# Editing a minibinder against an AraC effector-binding domain

The binder covers a largely helical surface of the AraC effector-binding domain-containing protein from Marinomonas spartinae. Exposed methionines and aromatic rings sit among charged and polar side chains, with strands and loops completing the site.

Target sequence: MAYQIKDTIQIKGLRIKTTAHNEMTNLGKIGPLWDQFIAEILPQLEEDCQLYGVCHYRNNNTHNDLDFVLGAKVEDIDELVIQTDYELTSITIEAGGFLSFAAMGEHRQAVMRAWQQAHQFFNEEGCPYTRAYITDYVHYVDAHMATLYVSAIKKE

Starting binder, 88 residues: SRAEDFKFDRLYHKFMFILDVVPSEELYDLIEKADDLDSIKKAAEYLYENSEEILKDFGEGMSEEEQKELVEEFKEFLKELIKEAEEQ

Co-folded model of the target and the binder:
């Protein structure tokens, strides 16, 4: 876990708009987005292209509205042939303060372990940070490592 | 493969929203062992059996009707997740 002030990152990929409520029901859109990304985008990317899953909160609060983008840095994506209904678009991970939580393991375990670490950290008594709900994202570093970045503000 | 790894990330991504909204140490323990589909099924079954308690804080401020609908929608989602885990 480390606190960092980070510069902007430009991500290009597939985008949906959803709510946390919908993602806990059969109306969830993130699953279908992953299916399309794996089928249409992933085969066109270089094997070592690092991927990003980005949650952007529209209201800077715990309200349900958010955008989710699955993609890579704009400089790492070249021309893509898209045959999906999803629009290839860009999102900015806004500059600001983040707490990072890295975990080792296969992607399915690494992402969950990173969120477990984040949850335990923010819920500890006397935690010096509050979640900002601007942008949270997962950086898929390689097959065995993912880093979670949670937008955060120092208390006081 | 990378594609197969991301298929499991799809399933865990759904649990990430649950963990962010409804933290539970029992759920973390079940999912931490989830390196196969049987463990994912067990986690979904735990959520199904405990849905009202798990969603209590998330549903705070909703009407009773909205809370019941939330629980029912969540249970239907969990039934589909269990099916998906059984079918591969």
């Amino acid at each position: 876990m480390a606190y960092q002030i980070k510069d902007t990152i430009q991500i290009k990929g597939l985008r949906i708009k959803t709510t946390a409520h919908n993602e806990m029901t059969n109306l969830g859109k993130i699953g279908p987005l992953w299916d399309q990304f794996i089928a249409e985008i992933l085969p066109q990317l270089e094997e070592d292209c690092q991927l990003y899953g980005v949650c952007h909160y529209r209201n800077n609060n715990t309200h349900n509205d958010l955008d989710f983008v699955l993609g890579a840095k704009v400089e790492d994506i070249d021309e893509l042939v898209i045959q999906t209904d999803y629009e290839l678009t860009s999102i900015t991970i806004e500059a600001g303060g983040f707490l990072s939580f890295a975990a080792m393991g296969e992607h399915r375990q690494a992402v969950m372990r990173a969120w477990q670490q984040a949850h335990q950290f923010f819920n500890e008594e006397g935690c010096p940070y509050t979640r900002a709900y601007i942008t949270d994202y997962v950086h898929y570093v390689d097959a065995h490592m993912a880093t979670l970045y949670v937008s955060a503000i120092k208390k006081e | 493969s990378r594609a197969e790894d991301f298929k499991f990330d799809r399933l865990y991504h759904k649990f990430m929203f649950i963990l962010d909204v409804v933290p539970s140490e029992e759920l973390y323990d079940l999912i931490e062992k989830a390196d196969d589909l049987d463990s994912i099924k067990k986690a979904a079954e735990y959520l199904y059996e405990n849905s009202e308690e798990i969603l209590k804080d998330f549903g705070e401020g909703m009407s009773e009707e909205e809370q019941k609908e939330l629980v029912e929608e969540f249970k239907e989602f969990l039934k589909e997740l269990i099916k998906e885990a059984e079918e591969q």

Every structure and outcome here is a model prediction, and none is an experimental measurement.

The binder's first helix runs past target W34, I30 and M112, its second lies near target Q116, and its third and fourth gather around target M24. Each variant is built on the incumbent, the best design so far, and compared with it.

## F to Y at position 6, D to Y at position 9

With the starting design as the baseline, these edits lower predicted affinity. Binder F6 sits among target W34, I38, L42, L51, H107 and Y140, while binder D9 hydrogen-bonds to the backbone of target R108. The tyrosines may crowd this region, but the variant has no reliable pose to check.

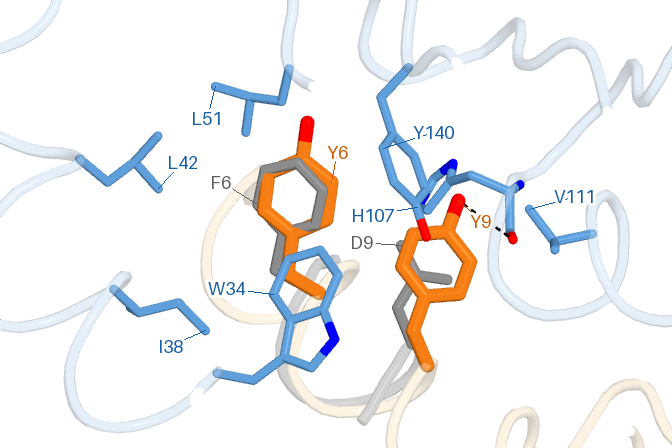
Tyrosines 6 and 9 with target W34, L51 and H107, showing old side chains in gray, new ones in orange and target residues in blue. Only one of the repeated predictions is pictured each time, with dashes for its possible hydrogen bonds; the text follows the consensus of the predictions, so the two can differ.

## F to M at position 17, F to H at position 77

Put simply, this pair is predicted to make the binder stick much less tightly. Binder F17 rests against target A20, E23, I30 and L66, and binder F77 against target M24 and T25. Both edits give up a nonpolar ring, but the variant cannot be placed confidently and their effects are inseparable.

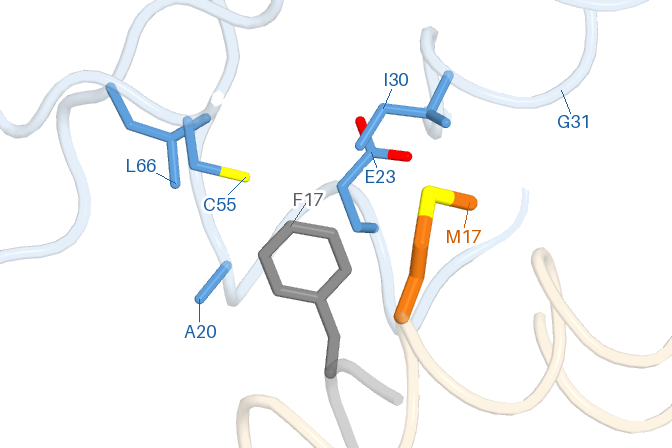
F to M at 17, overlaid on the earlier pose, with target A20, I30 and L66.

## E to S at position 32, F to L at position 74

This variant is expected to bind about the same, so the incumbent stays. Position 32 trades glancing contact with target M112 and Q116 for equally faint contact with Q109 and R113. Binder L74 only grazes target M24, where F74 packs. New hydrogen bonds from binder K14 to the target backbone at E23 and T25 may compensate.

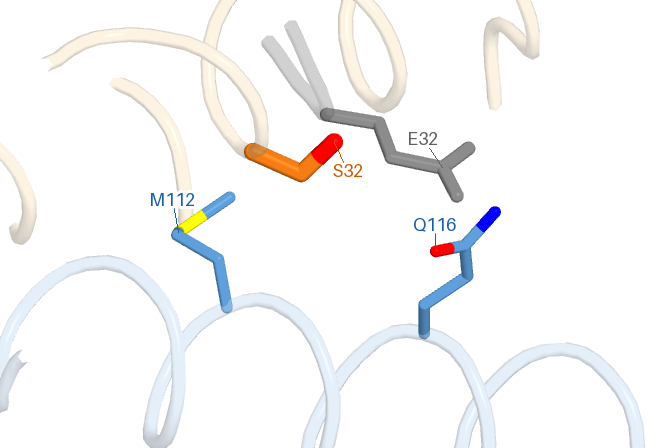
E to S at 32 with target M112 and Q116.

## F to L at position 8

Against the incumbent, leucine keeps predicted affinity at baseline and is not adopted. Both side chains lean on target R108, so this first-helix contact apparently needs no aromatic ring.

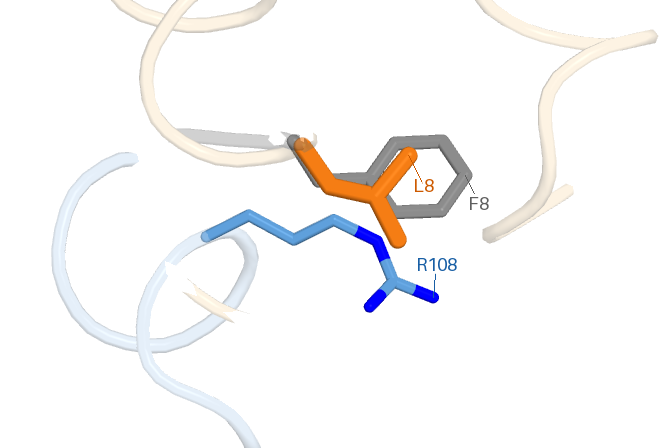
F to L at 8 with target R108.

## Y to F at position 12, A to N at position 34

These edits make the binder stick more tightly in the model, and both carry forward into a new incumbent. Binder F12 keeps the tyrosine's contacts with target R108 and M112 and adds V111, while binder V21 reaches target H63. Dropping the hydroxyl plausibly suits the nonpolar valine and methionine. Loop position 34 has no lasting target contact either way, though an indirect contribution cannot be excluded.

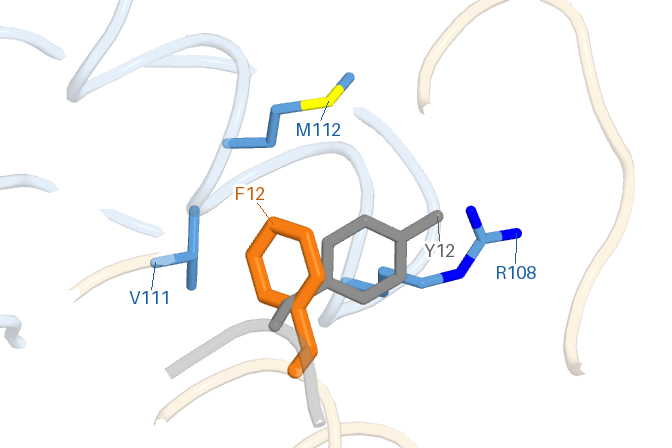
Y to F at 12 with target R108, V111 and M112.

## R to Y at position 10, M to Y at position 16

This variant is predicted to bind worse. Binder R10 forms a salt bridge with target D35, whereas neutral tyrosine touches only G31. Binder Y16 keeps target W115 but loses M112. Either the missing charge or the bulkier ring at 16 could be responsible.

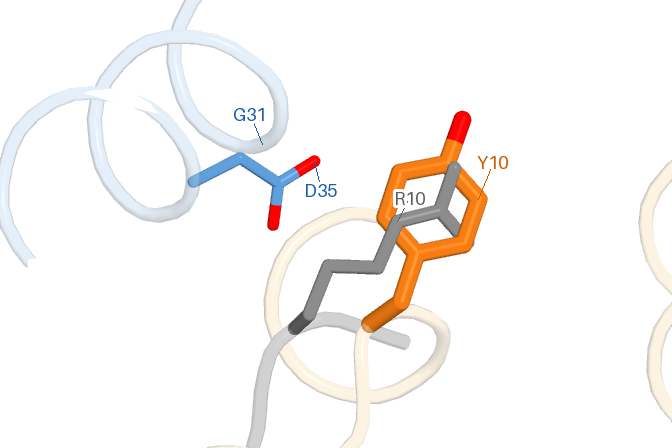
R to Y at 10, with the old binder overlaid on the new pose, beside target G31 and D35.

## F to L at position 6

Computed affinity stays at baseline, and the incumbent stands. Binder L6 no longer holds the pocket around target W34 and L51, and binder R2 loses its hydrogen bonds to the target's E46 to C49 loop. Gains further along the helix may offset this, including a salt bridge from binder D9 to target R108. A well-packed residue is not necessarily indispensable.

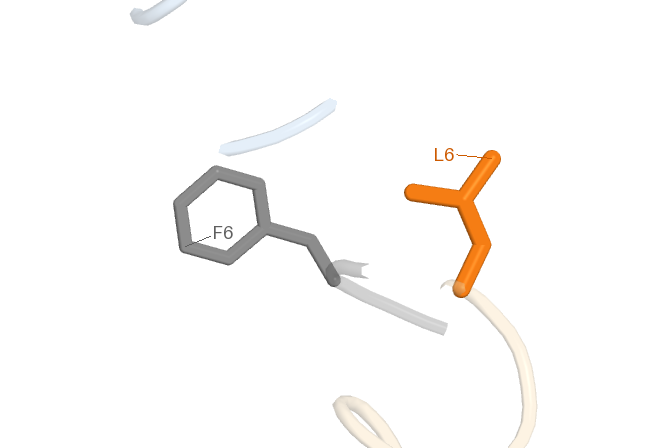
F to L at 6, with the old binder overlaid on the new pose and no target residue near enough to draw.

## F to Q at position 17

Glutamine is predicted to make the binder stick far less tightly. Binder F17 lies against target A20, E23 and L66, and no dependable pose emerges without it. A flexible, polar amide is probably a poor substitute for a broad nonpolar ring here.

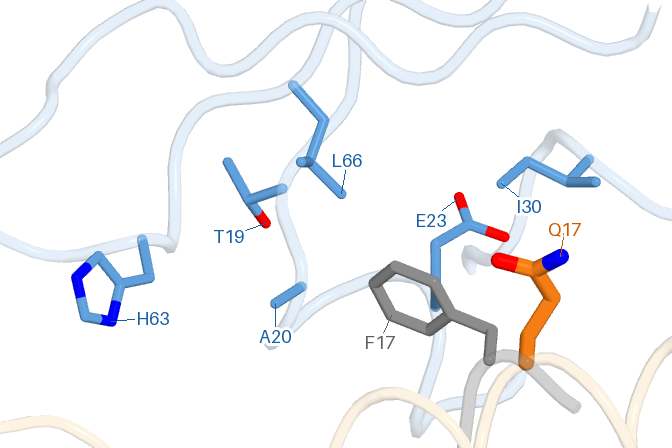
F to Q at 17 with target A20, E23 and L66.

## A to W at position 3, E to T at position 73

This variant binds much worse in the model. Binder W3 reaches target L42, E47 and L51, where alanine only brushes I38 and L42. Binder T73 still touches target T25 but lacks the glutamate's hydrogen bond to H21, probably because it is too short. That loss, or a shift forced by the tryptophan, may outweigh the added packing.

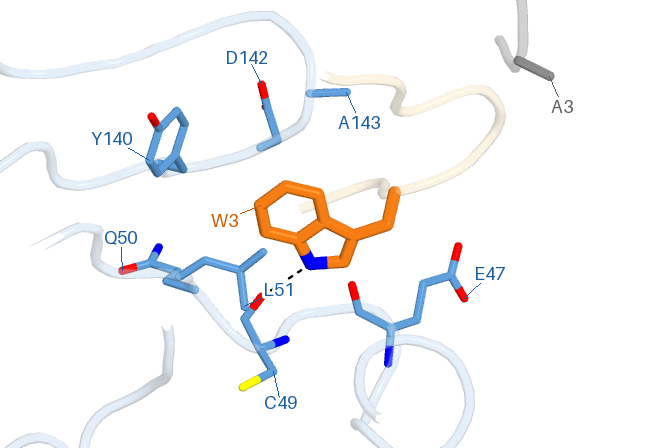
A to W at 3, with the old binder overlaid on the new pose, beside target E47, L51 and Y140.

## D to N at position 35

Predicted affinity holds at baseline, so the edit is left behind. Binder D35, in a loop, has no stable target contact. The neutral asparagine settles against target Q109, a peripheral contact that seems to add little.

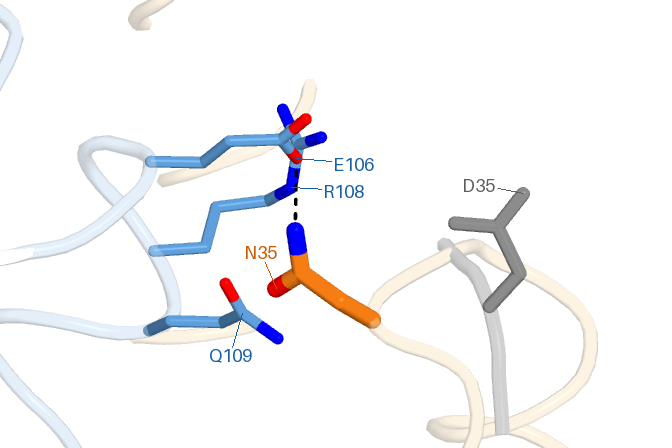
D to N at 35 with target E106, R108 and Q109.

## F to S at position 17

Put simply, serine is expected to loosen binding greatly. The variant has no trustworthy pose, and a small hydroxyl side chain presumably cannot cover target A20, E23 and L66 as binder F17 does. With the glutamine result, this points to a need for nonpolar bulk.

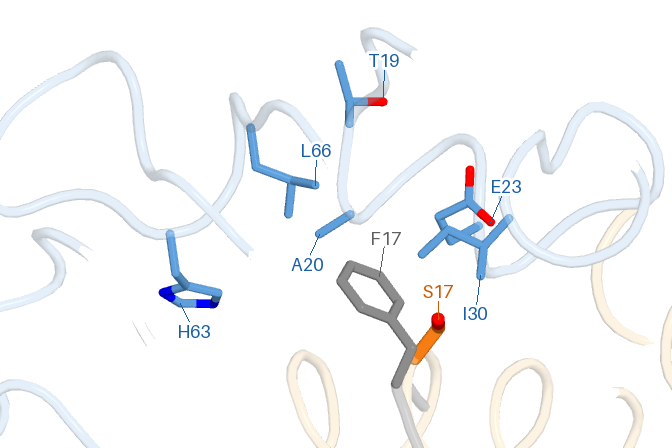
F to S at 17 with target A20, E23 and L66.

## F to A at position 74

The alanine variant is predicted to bind worse. Binder F74 presses on target M24, while a methyl group scarcely reaches M24 or T25. Binder F17 and I18 pick up contact with that methionine, apparently without making up for the ring.

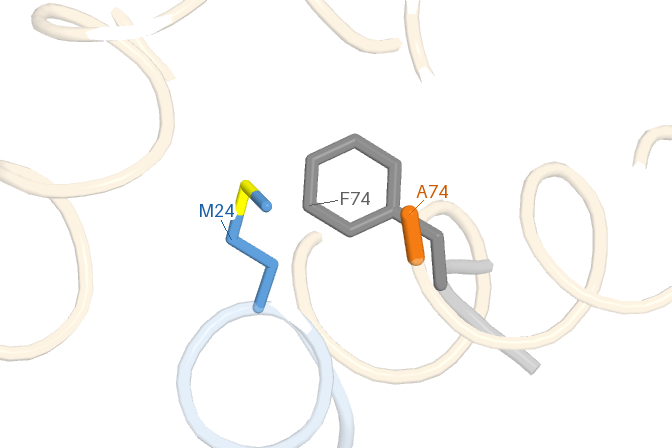
F to A at 74 with target M24.

## M to P at position 16, K to T at position 33

Relative to the incumbent, this pair sharply lowers predicted affinity. Binder M16 contacts target M112 and W115, whereas binder K33 has no persistent partner. Proline lacks a backbone NH and may kink the first helix beside binder F17. That remains an inference, since the pose is uncertain and the edits come together.

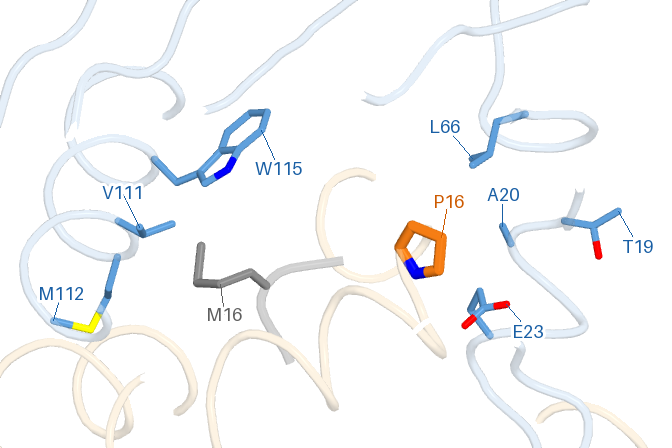
M to P at 16, overlaid on the earlier pose, with target V111, M112 and W115.

## F to Y at position 74

Tyrosine makes the modelled binder stick much less tightly. The ring still meets target M24, but binder L55 loses that methionine, binder H13 loses target W34, and binder D20 loses target W115. The hydroxyl may disturb packing between the binder's helices, although the contacts do not fully explain so large a drop.

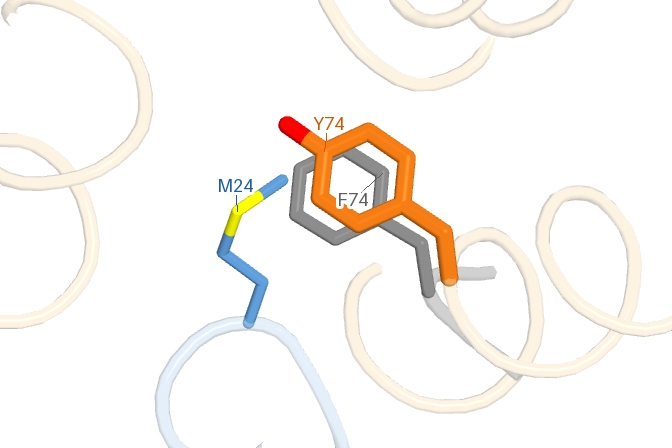
F to Y at 74 with target M24.

## F to V at position 8

This variant is predicted to bind better and becomes the incumbent. In the previous incumbent, binder F8 has no consistent target contact. Valine packs against target R108, binder D9 gains a salt bridge to that arginine, and binder H13 meets target Y140. A compact side chain may let R108 settle more favorably. Leucine's neutral result, on an earlier design, suggests that removing the ring is not enough.

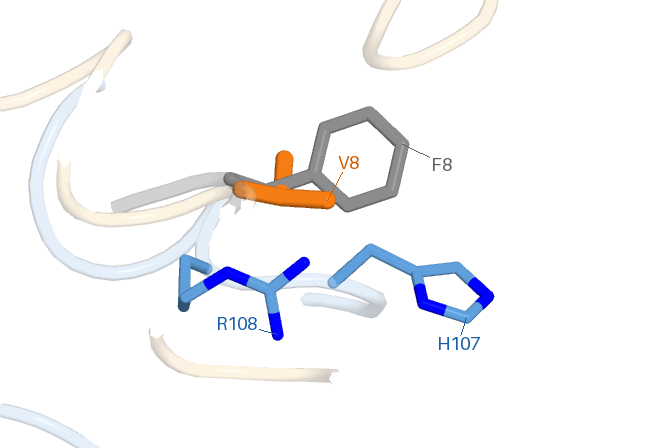
F to V at 8 with target H107 and R108.

## D to K at position 9, F to W at position 17

Against the new baseline, these edits lower computed affinity. Binder K9 touches target H107 and R108 but replaces the salt bridge with a like charge. Binder W17 keeps target E23, I30 and L66 and gains C55, but loses A20 and H63. Charge reversal and an oversized ring are both plausible causes.

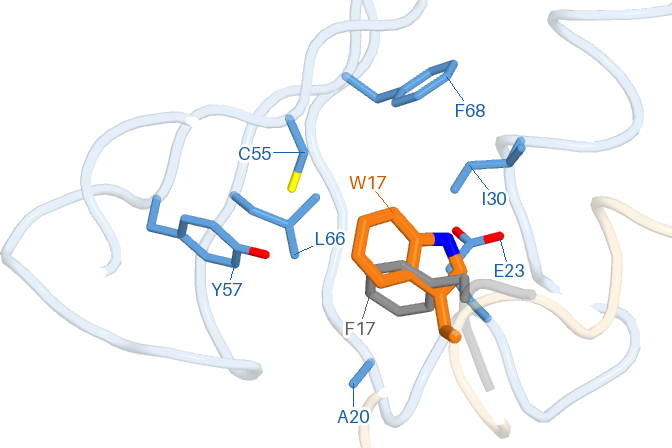
F to W at 17 with target E23, I30, C55 and L66.

## F to S at position 74

Serine is expected to make the binder stick less tightly. It hydrogen-bonds to the backbone of target M24 but gives up the ring's packing on that residue. As with alanine, lost nonpolar cover seems the likely cost.

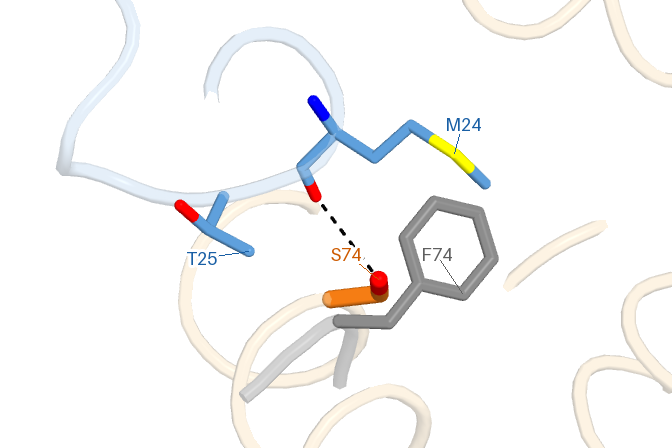
F to S at 74 with target M24 and T25.

## M to I at position 16

The isoleucine variant binds better in the model and is carried forward. Position 16 moves from target M112 and W115 to V111, which binder F12 now also contacts. Binder K7 reaches target I38, while binder H13 lets go of target Y140. A shorter, branched side chain may fit the valine more snugly.

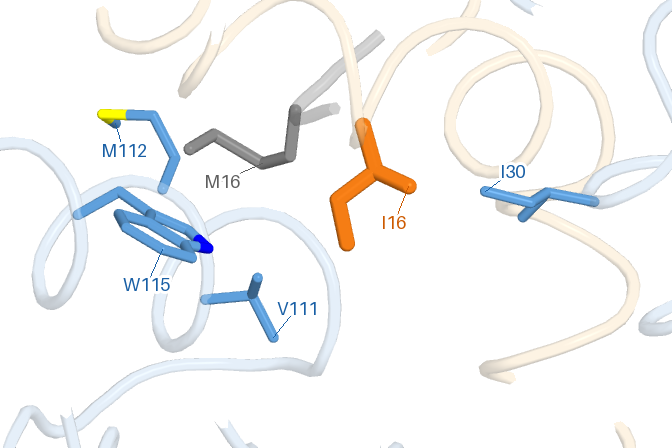
M to I at 16 with target I30, V111, M112 and W115.

## What this target wants from a binder

The best design overall carries F to V at position 8, Y to F at position 12, M to I at position 16 and A to N at position 34. Its predicted binding is far better than the start's, with a confidently modelled interface.

Final sequence: SRAEDFKVDRLFHKFIFILDVVPSEELYDLIEKNDDLDSIKKAAEYLYENSEEILKDFGEGMSEEEQKELVEEFKEFLKELIKEAEEQ

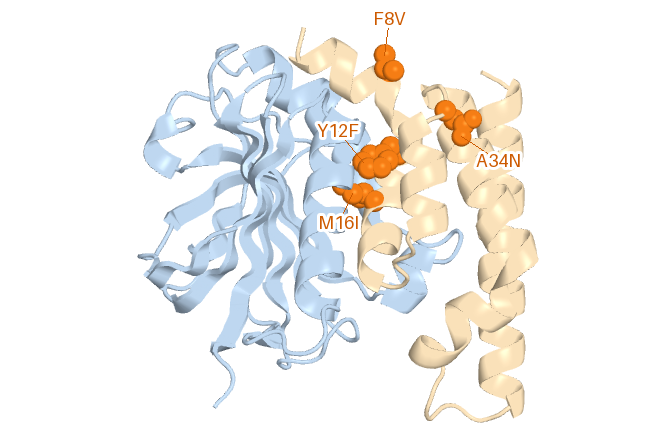
The final complex, with the target pale blue, the binder pale orange and side chains that differ from the start as orange spheres.

The predictions favor phenylalanine at binder position 17, against target A20, I30 and L66, and at position 74, against target M24. They favor compact, branched nonpolar residues at 8 and 16, and the improved designs have phenylalanine at 12, all beside the target helix bearing R108 and V111. Binder F6 fills the pocket by target W34, though leucine is tolerated.

They also support keeping binder D9 with target R108, binder R10 with target D35, and binder E73 with target H21, although each is changed only alongside another edit. They disfavor glutamine or serine at 17 and alanine, serine or tyrosine at 74. Proline within the first helix and extra aromatic bulk along it appear only in paired edits, but the predictions argue for avoiding both.